A tyrosine on a loop stands out at this site on the target, a kinase from Serinicoccus. The site also includes exposed tryptophans and a cluster of aspartates. The binder is a 63-residue minibinder with three helices.

Target sequence: MDQSEVVAVARARPWADQEWAAALLQRFPDVLAATVRRWDLVIERAHTDGVGLPVLEVRRGGEPAAVKFDDAGTDLGQQVRVMQAAAGRGYCRVLDHEADLGAALLERLGPSLARTTADGLAQVEVLVGLLEQAWELPLEVAQDEQPGEKASQLLAIVETEIADGGWVHRHTAAFDRAAALSRELVEHPDPDRVVVHGDAHSLNALQRPGGGYAFIDPDGFLCERDYDVGVALRDLMAELEQISGADGPAAAREWHRRQVASVSRRLGLEPDRVDAWAFVERVTTGVWLHRLGYVEEGERWLSTAGLLTSHAR

Starting binder sequence: MDEEFKEAIRALPRAVEEKNGVTVNEDKLDAFLDEIMKEDPPEGFKLFRRAFSLLARVLESRQ

Here is the predicted structure of the unmutated complex.
Amino acid sequence: MDQSEVVAVARARPWADQEWAAALLQRFPDVLAATVRRWDLVIERAHTDGVGLPVLEVRRGGEPAAVKFDDAGTDLGQQVRVMQAAAGRGYCRVLDHEADLGAALLERLGPSLARTTADGLAQVEVLVGLLEQAWELPLEVAQDEQPGEKASQLLAIVETEIADGGWVHRHTAAFDRAAALSRELVEHPDPDRVVVHGDAHSLNALQRPGGGYAFIDPDGFLCERDYDVGVALRDLMAELEQISGADGPAAAREWHRRQVASVSRRLGLEPDRVDAWAFVERVTTGVWLHRLGYVEEGERWLSTAGLLTSHAR
Amino acid sequence: MDEEFKEAIRALPRAVEEKNGVTVNEDKLDAFLDEIMKEDPPEGFKLFRRAFSLLARVLESRQ
Repeated sequence: MDQSEVVAVARARPWADQEWAAALLQRFPDVLAATVRRWDLVIERAHTDGVGLPVLEVRRGGEPAAVKFDDAGTDLGQQVRVMQAAAGRGYCRVLDHEADLGAALLERLGPSLARTTADGLAQVEVLVGLLEQAWELPLEVAQDEQPGEKASQLLAIVETEIADGGWVHRHTAAFDRAAALSRELVEHPDPDRVVVHGDAHSLNALQRPGGGYAFIDPDGFLCERDYDVGVALRDLMAELEQISGADGPAAAREWHRRQVASVSRRLGLEPDRVDAWAFVERVTTGVWLHRLGYVEEGERWLSTAGLLTSHAR
Repeated sequence: MDEEFKEAIRALPRAVEEKNGVTVNEDKLDAFLDEIMKEDPPEGFKLFRRAFSLLARVLESRQ
């Protein structure tokens, strides 16, 4: 694949003619050429899906690799700090990094866990296994953050929507619980923090050629392990809907309680705290979907969160 | 210019919407994109990336 074809992918992005992108796109042909020259790369493919500068599939000395570029929406430096410190444990391996070019040479990975594995519990099992490795990072990898900052961000989302969103009245139990749980997480932060992934879902775990998976795209901030596990459990939507439809909402709540308890016991975490993070993340997911205009899907997420409230034992 | 940008960004989730039969409230999407465009470009784009990553994740889970 020629470099001009890669540049064409970048210039085809919806934002390509925006004034704030002009400097980025003017510089990109030279950055690309310098990157190819620096690592003596053969470009095999440019990913056309995605929002930023294209990820490249390349070969260096006949060995497969990937290239990721820094752009307006990515903190590549932070991602590299996390992944490089992990040295392949839970995360994609960094083969090399040229900070002056804003380019990283990465282990070439395969399809996402979302594409390889349909069963939601099987996905959670993989994510949790990766998280156990990921949490071994030294704390200085992340930027300093105030205890409870993630909880404060989530609380602000919930409270803003309660104040401004007329649709909230259809989901009063879910919003009241999310606000109460978020306030508790803000008021009583766990001092035992790690460098979390921060976005540990099945699209951010890619298959390795030799088997297993690795995380990509870490947010890499200081937070409690319970948050990462909550994110991993948050997406068990189809299972809750199916069980509730077949066996009623109480069966879905009991199934959910068992999954939270099983994962939490495996990890030495408190089930109620893991569940609190998962619940708040479900509600805020529904809020974001509403704000994006995907109202039916937002209602689905809030109605499913409602199944997990205690008002119908 | 801003309208052209919104139309181009709107096309990104279209394949996912068509596959799943999901439609968007255009007025809400326009308001969201306007809010993103008030941020400094890196922060606005980061919010946009997170929002569409969320959508892709959510709609993939409906499979």

All structures and all shifts in binding described here come from computation, not from experiment. In the starting model, binder helix 1 lies against target Pro14, the following loop and helix 2 meet the target segment around Tyr294, and helix 3 runs from target Trp20 to Trp301. Each candidate is compared with the reference, the highest-ranking design at that point.

## Candidate 1: S53K

S53K gives a better predicted binder than the starting design. Binder Ser53, in helix 3, has no stable contact, whereas lysine forms a salt bridge with target Asp217 and a hydrogen bond to Asn204. A long, positive side chain probably suits this acidic patch, which serine is too short to reach. This candidate becomes the reference.

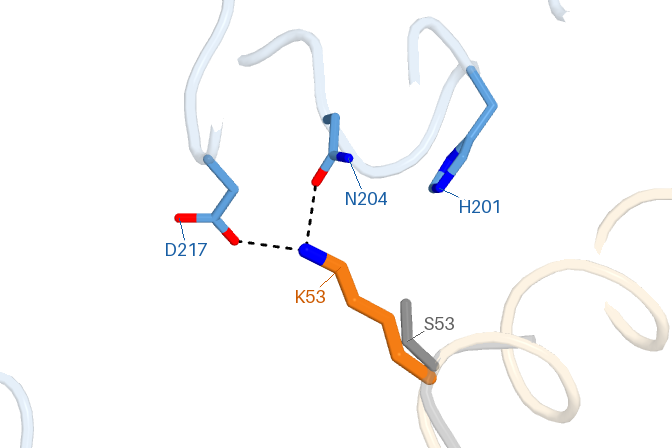
S53K near target His201, Asn204 and Asp217, with the old side chain in gray, the new one in orange and target residues in blue. Each close-up shows one of several predicted models, with close polar atoms joined by dashes; only those that persist from model to model count as bonds in the text.

## Candidate 2: F45A, L55T, S61K

Together, F45A, L55T and S61K are expected to reduce affinity sharply. All lie in binder helix 3. Alanine gives up the contacts of Phe45 with target Trp15 and Trp20, Thr55 still touches target Tyr294, and Lys61 gains a hydrogen bond to target Gln123. Helix 1 also loses contacts with target Pro14 and Trp15. Lost hydrophobic surface is a plausible cause, but no single edit can be blamed.

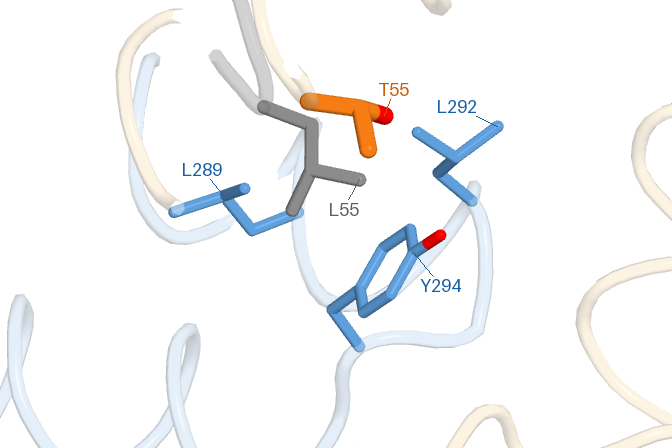
L55T beside target Leu289, Leu292 and Tyr294.

## Candidate 3: R50F

R50F ranks lower than the reference. In helix 3, binder Arg50 forms a salt bridge with target Asp219, and phenylalanine trades this for contact with target Trp288. The aromatic contact apparently does not make up for removing a positive charge near the aspartates.

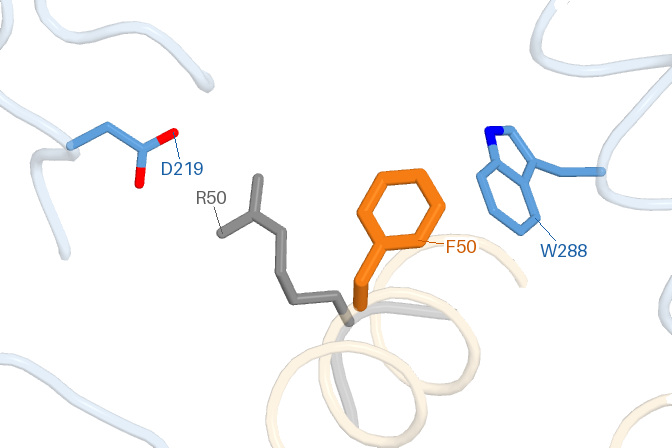
R50F with target Asp219 and Trp288.

## Candidate 4: F5L, A8P, F45W

The combination of F5L, A8P and F45W scores far below the reference. In helix 1, binder Phe5 rests against target Pro14, Trp15 and Gln18, while leucine makes only a backbone hydrogen bond to Gln18. Pro8 keeps alanine's contact with Pro14, although proline can distort a helix. In helix 3, Trp45 retains target Trp15 and Trp20 and adds Val51, Ala72 and Gly73. Binder Glu17 also loses its hold on target Tyr294. This comparison cannot separate the edits.

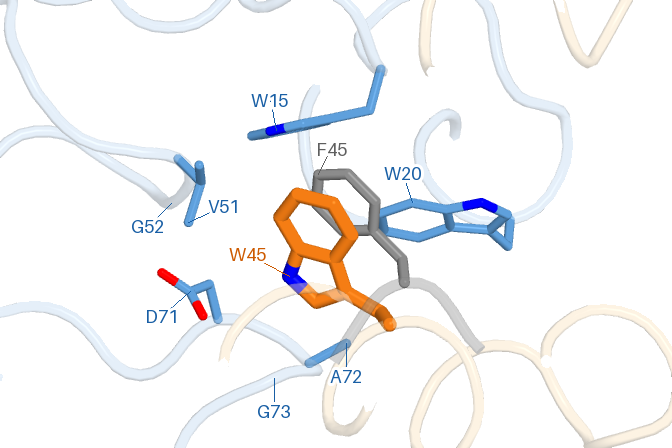
F45W among target Trp15, Trp20, Val51, Ala72 and Gly73.

## Candidate 5: F45W

On its own, F45W is expected to enhance affinity. The larger ring keeps phenylalanine's contacts with target Trp15 and Trp20 and extends to Val51, probably filling this hydrophobic patch more completely. The gain comes even though binder Arg50 loses its salt bridge to target Asp219, and it points to F5L, A8P or both as the liability in candidate 4. The reference now carries S53K and F45W.

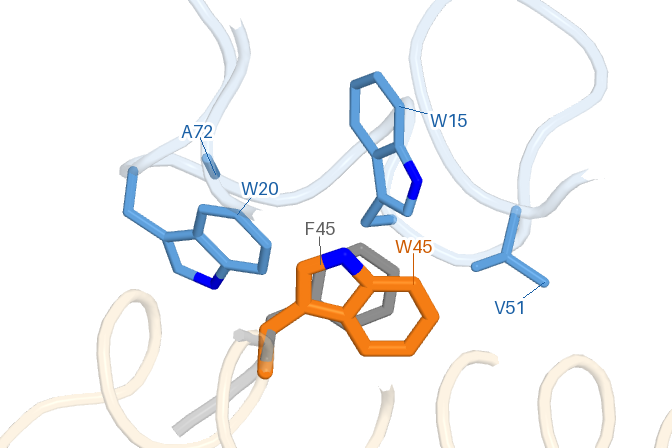
F45W with target Trp15, Trp20, Val51 and Ala72.

## Candidate 6: V24L

V24L yields a much poorer predicted binder. At this binder loop position, valine and leucine both touch target Gly293 and Tyr294, so the local contacts do not explain the drop. Farther away, binder Phe5 leaves target Pro14 and binder Leu47 leaves target Trp288, suggesting that the longer side chain shifts how the binder sits.

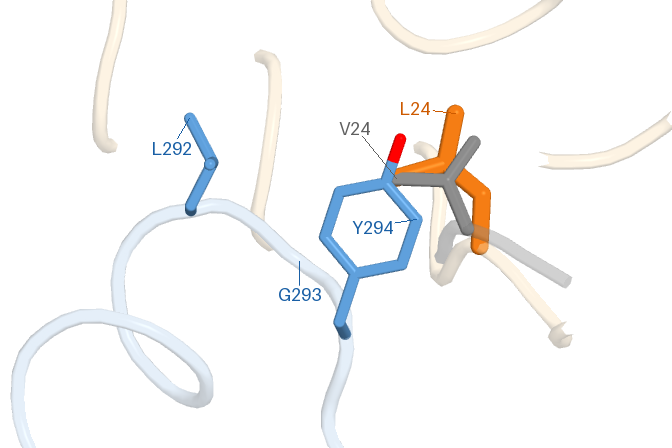
V24L next to target Leu292, Gly293 and Tyr294.

## Candidate 7: E60D

With E60D, the design scores below the reference. Binder Glu60, near the end of helix 3, lies against target Ala114, whereas the shorter aspartate only grazes Ala114 and Leu203. The charge is unchanged, so reduced reach or aspartate's weaker preference for helices may be responsible.

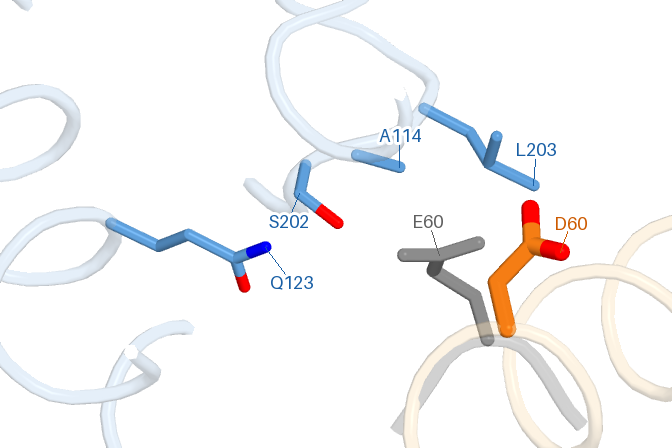
E60D near target Ala114, Gln123, Ser202 and Leu203.

## Candidate 8: R50F

R50F, now made alongside Trp45, again ranks lower. Binder Arg50 has no stable contact in this reference, so a broken salt bridge cannot be the whole explanation. Phenylalanine again meets target Trp288, while binder Phe32 loses that tryptophan and binder Lys53 loses its hydrogen bond to target Asn204. The ring may disturb its neighbors as well as removing a useful charge.

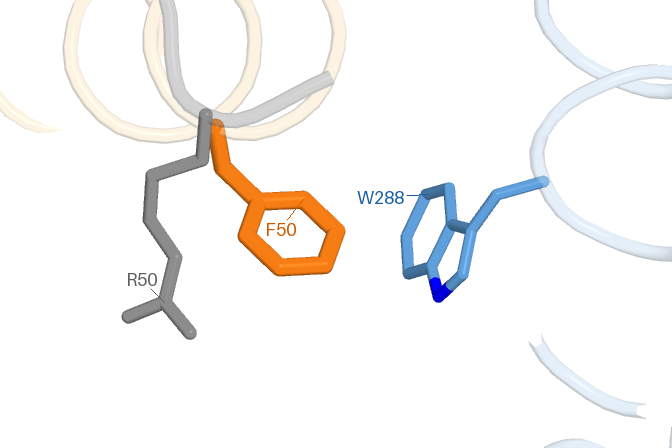
R50F beside target Trp288.

## Candidate 9: V16M, T23K, P42E

V16M, T23K and P42E together leave predicted binding essentially unchanged. Binder positions 16, in helix 1, and 23, in the loop, only brush the target's Tyr294 loop before and after. In helix 3, Glu42 touches target Trp20 as proline does. These positions may be tolerant, or the effects may cancel. None of the edits is retained.

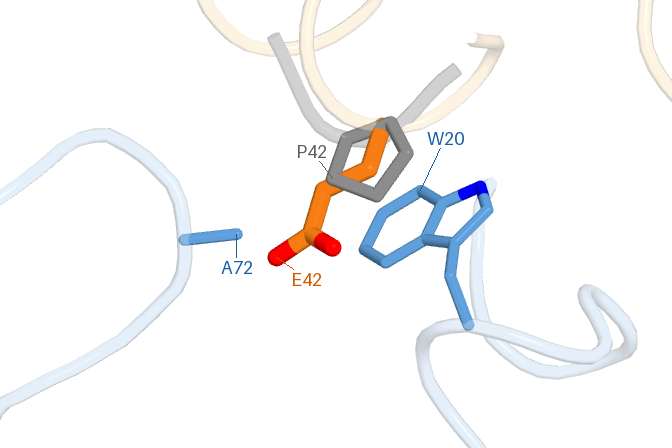
P42E with target Trp20 and Ala72.

## Candidate 10: K28R

K28R is expected to reduce affinity. Binder Lys28, in helix 2, lies against target Gly293 and Val295. Arginine keeps Val295, gives up Gly293 and forms a hydrogen bond to the backbone of target His290. The contacts offer no clear reason for the decline, and the reference stands.

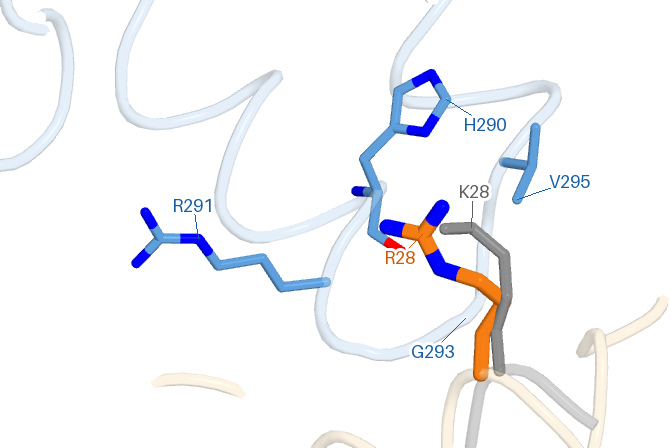
K28R near target His290, Arg291, Gly293 and Val295.

## Candidate 11: L55H

L55H ranks far lower than the reference. Binder Leu55 touches target Tyr294, and histidine keeps this contact while adding Leu289. Nearby, binder Leu54 loses target Leu289 and binder Arg57 loses its hydrogen bond to target Thr285. A polar ring probably fits poorly in these hydrophobic surroundings, a reading consistent with the drop in candidate 2, which includes the polar Thr55.

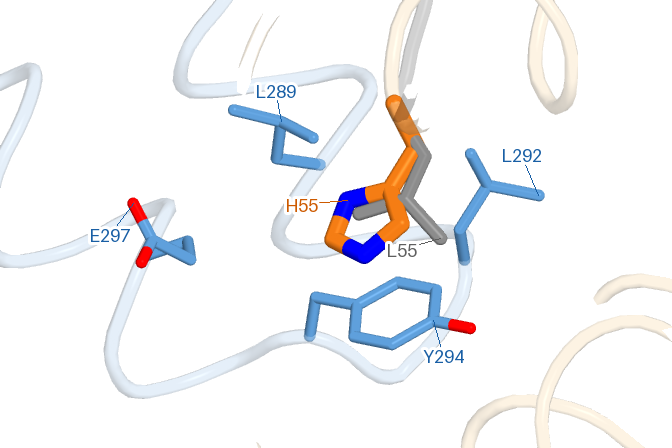
L55H among target Leu289, Leu292, Tyr294 and Glu297.

## Candidate 12: V16E

A much poorer predicted binder results from V16E. Binder Val16 only grazes target Tyr294, and glutamate makes no stable contact, a difference too small to explain the result. Since methionine is tolerated in candidate 9, the position may need a nonpolar side chain, perhaps to support the binder's own fold.

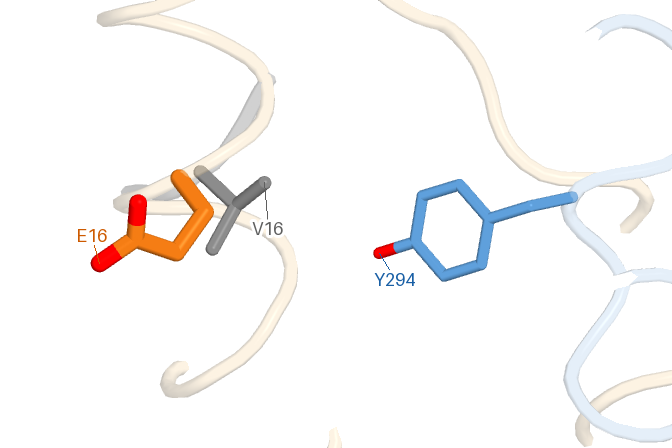
V16E near target Tyr294.

## Candidate 13: V58Y

V58Y is expected to reduce affinity greatly. In helix 3, binder Val58 fits against target Leu289 and Trp301. Tyrosine keeps Trp301, loses Leu289, reaches Met237 and Glu297, and forms a hydrogen bond to Arg300. However, binder Leu54 also loses Leu289, and binder Arg57 loses its bond to target Thr285. The ring appears too bulky for the helix to stay well seated.

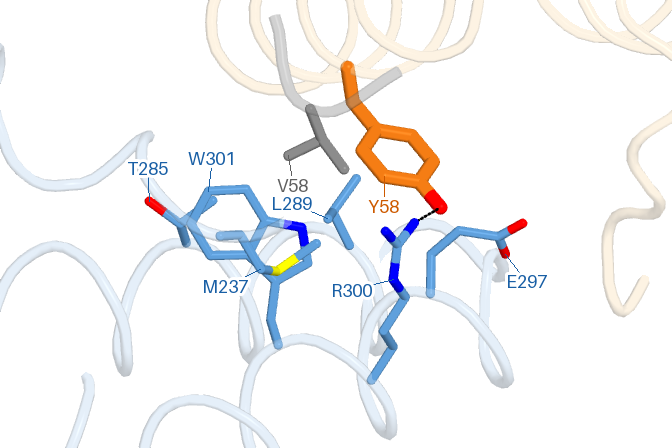
V58Y with target Met237, Leu289, Glu297, Arg300 and Trp301.

## Candidate 14: R57I

R57I scores below the reference. Binder Arg57, in helix 3, forms a salt bridge with target Asp235 and a hydrogen bond to Thr285. Isoleucine touches target His201 and Leu203 but can make neither polar interaction. Their loss probably outweighs any relief from repulsion by target Arg234.

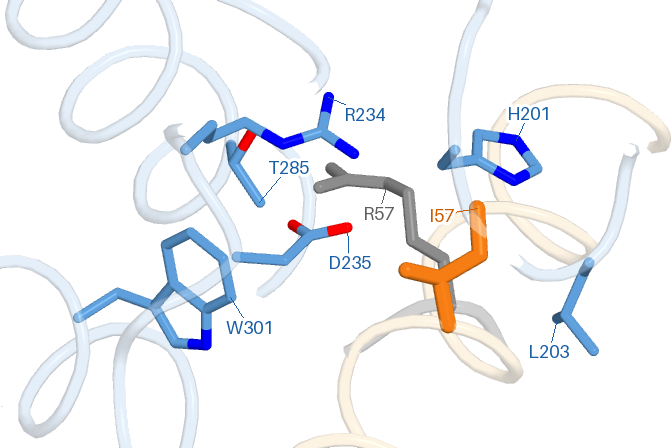
R57I among target His201, Leu203, Arg234, Asp235 and Thr285.

## Candidate 15: P13A, T23K, K28R

Combining P13A, T23K and K28R gives a better predicted binder. In helix 1, binder Pro13 only brushes target Tyr294, whereas Ala13 makes a backbone hydrogen bond to it and binder Val16 now rests against it. Position 23 remains peripheral. Arg28 bonds to the backbone of target His290 and touches Gly293 and the like-charged Arg291. K28R alone ranks lower and T23K belongs to a neutral candidate, so P13A is a plausible contributor, but it is never tested alone. All three edits are retained.

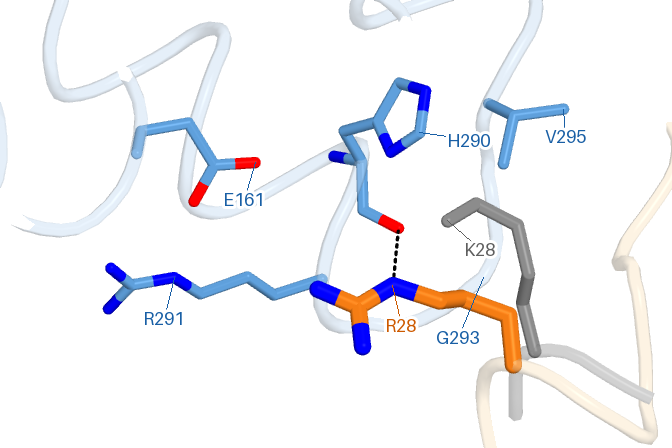
K28R with target Glu161, His290, Arg291, Gly293 and Val295.

## The resulting design

Candidate 15 is the best design overall and carries P13A, T23K, K28R, F45W and S53K. It ranks far higher than the starting design, and its interface is predicted with confidence.

Final binder sequence: MDEEFKEAIRALARAVEEKNGVKVNEDRLDAFLDEIMKEDPPEGWKLFRRAFKLLARVLESRQ

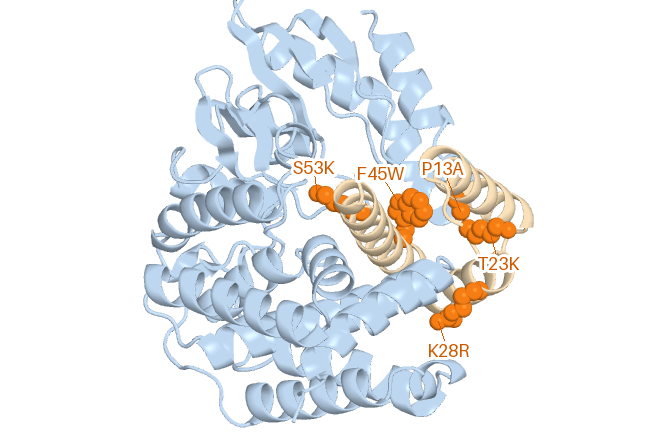
The final complex, with the target in pale blue, the binder in pale orange and side chains that differ from the start as orange spheres.

## What the predictions favor

The predictions favor positive side chains on binder helix 3 facing the target's aspartates: Lys53 at Asp217, Arg57 at Asp235 and Arg50 near Asp219. They also favor a large aromatic residue at binder position 45, where tryptophan spans target Trp15, Trp20 and Val51. Binder Phe5 and Ala8 cover target Pro14, although their importance is tested only jointly.

Around target Leu289 and Tyr294, modestly sized nonpolar residues fare best, namely binder Val16, Val24, Leu55 and Val58. Alanine at binder position 13 is favored as part of a combination, and glutamate is preferred to aspartate at 60.

The changes to avoid are hydrophobic replacements for binder Arg50 or Arg57, negative charge at 16, a polar side chain at 55, extra bulk at 24 or 58, and K28R on its own. At this site, a side chain that gains contacts can still lower predicted affinity, often while its neighbors lose theirs.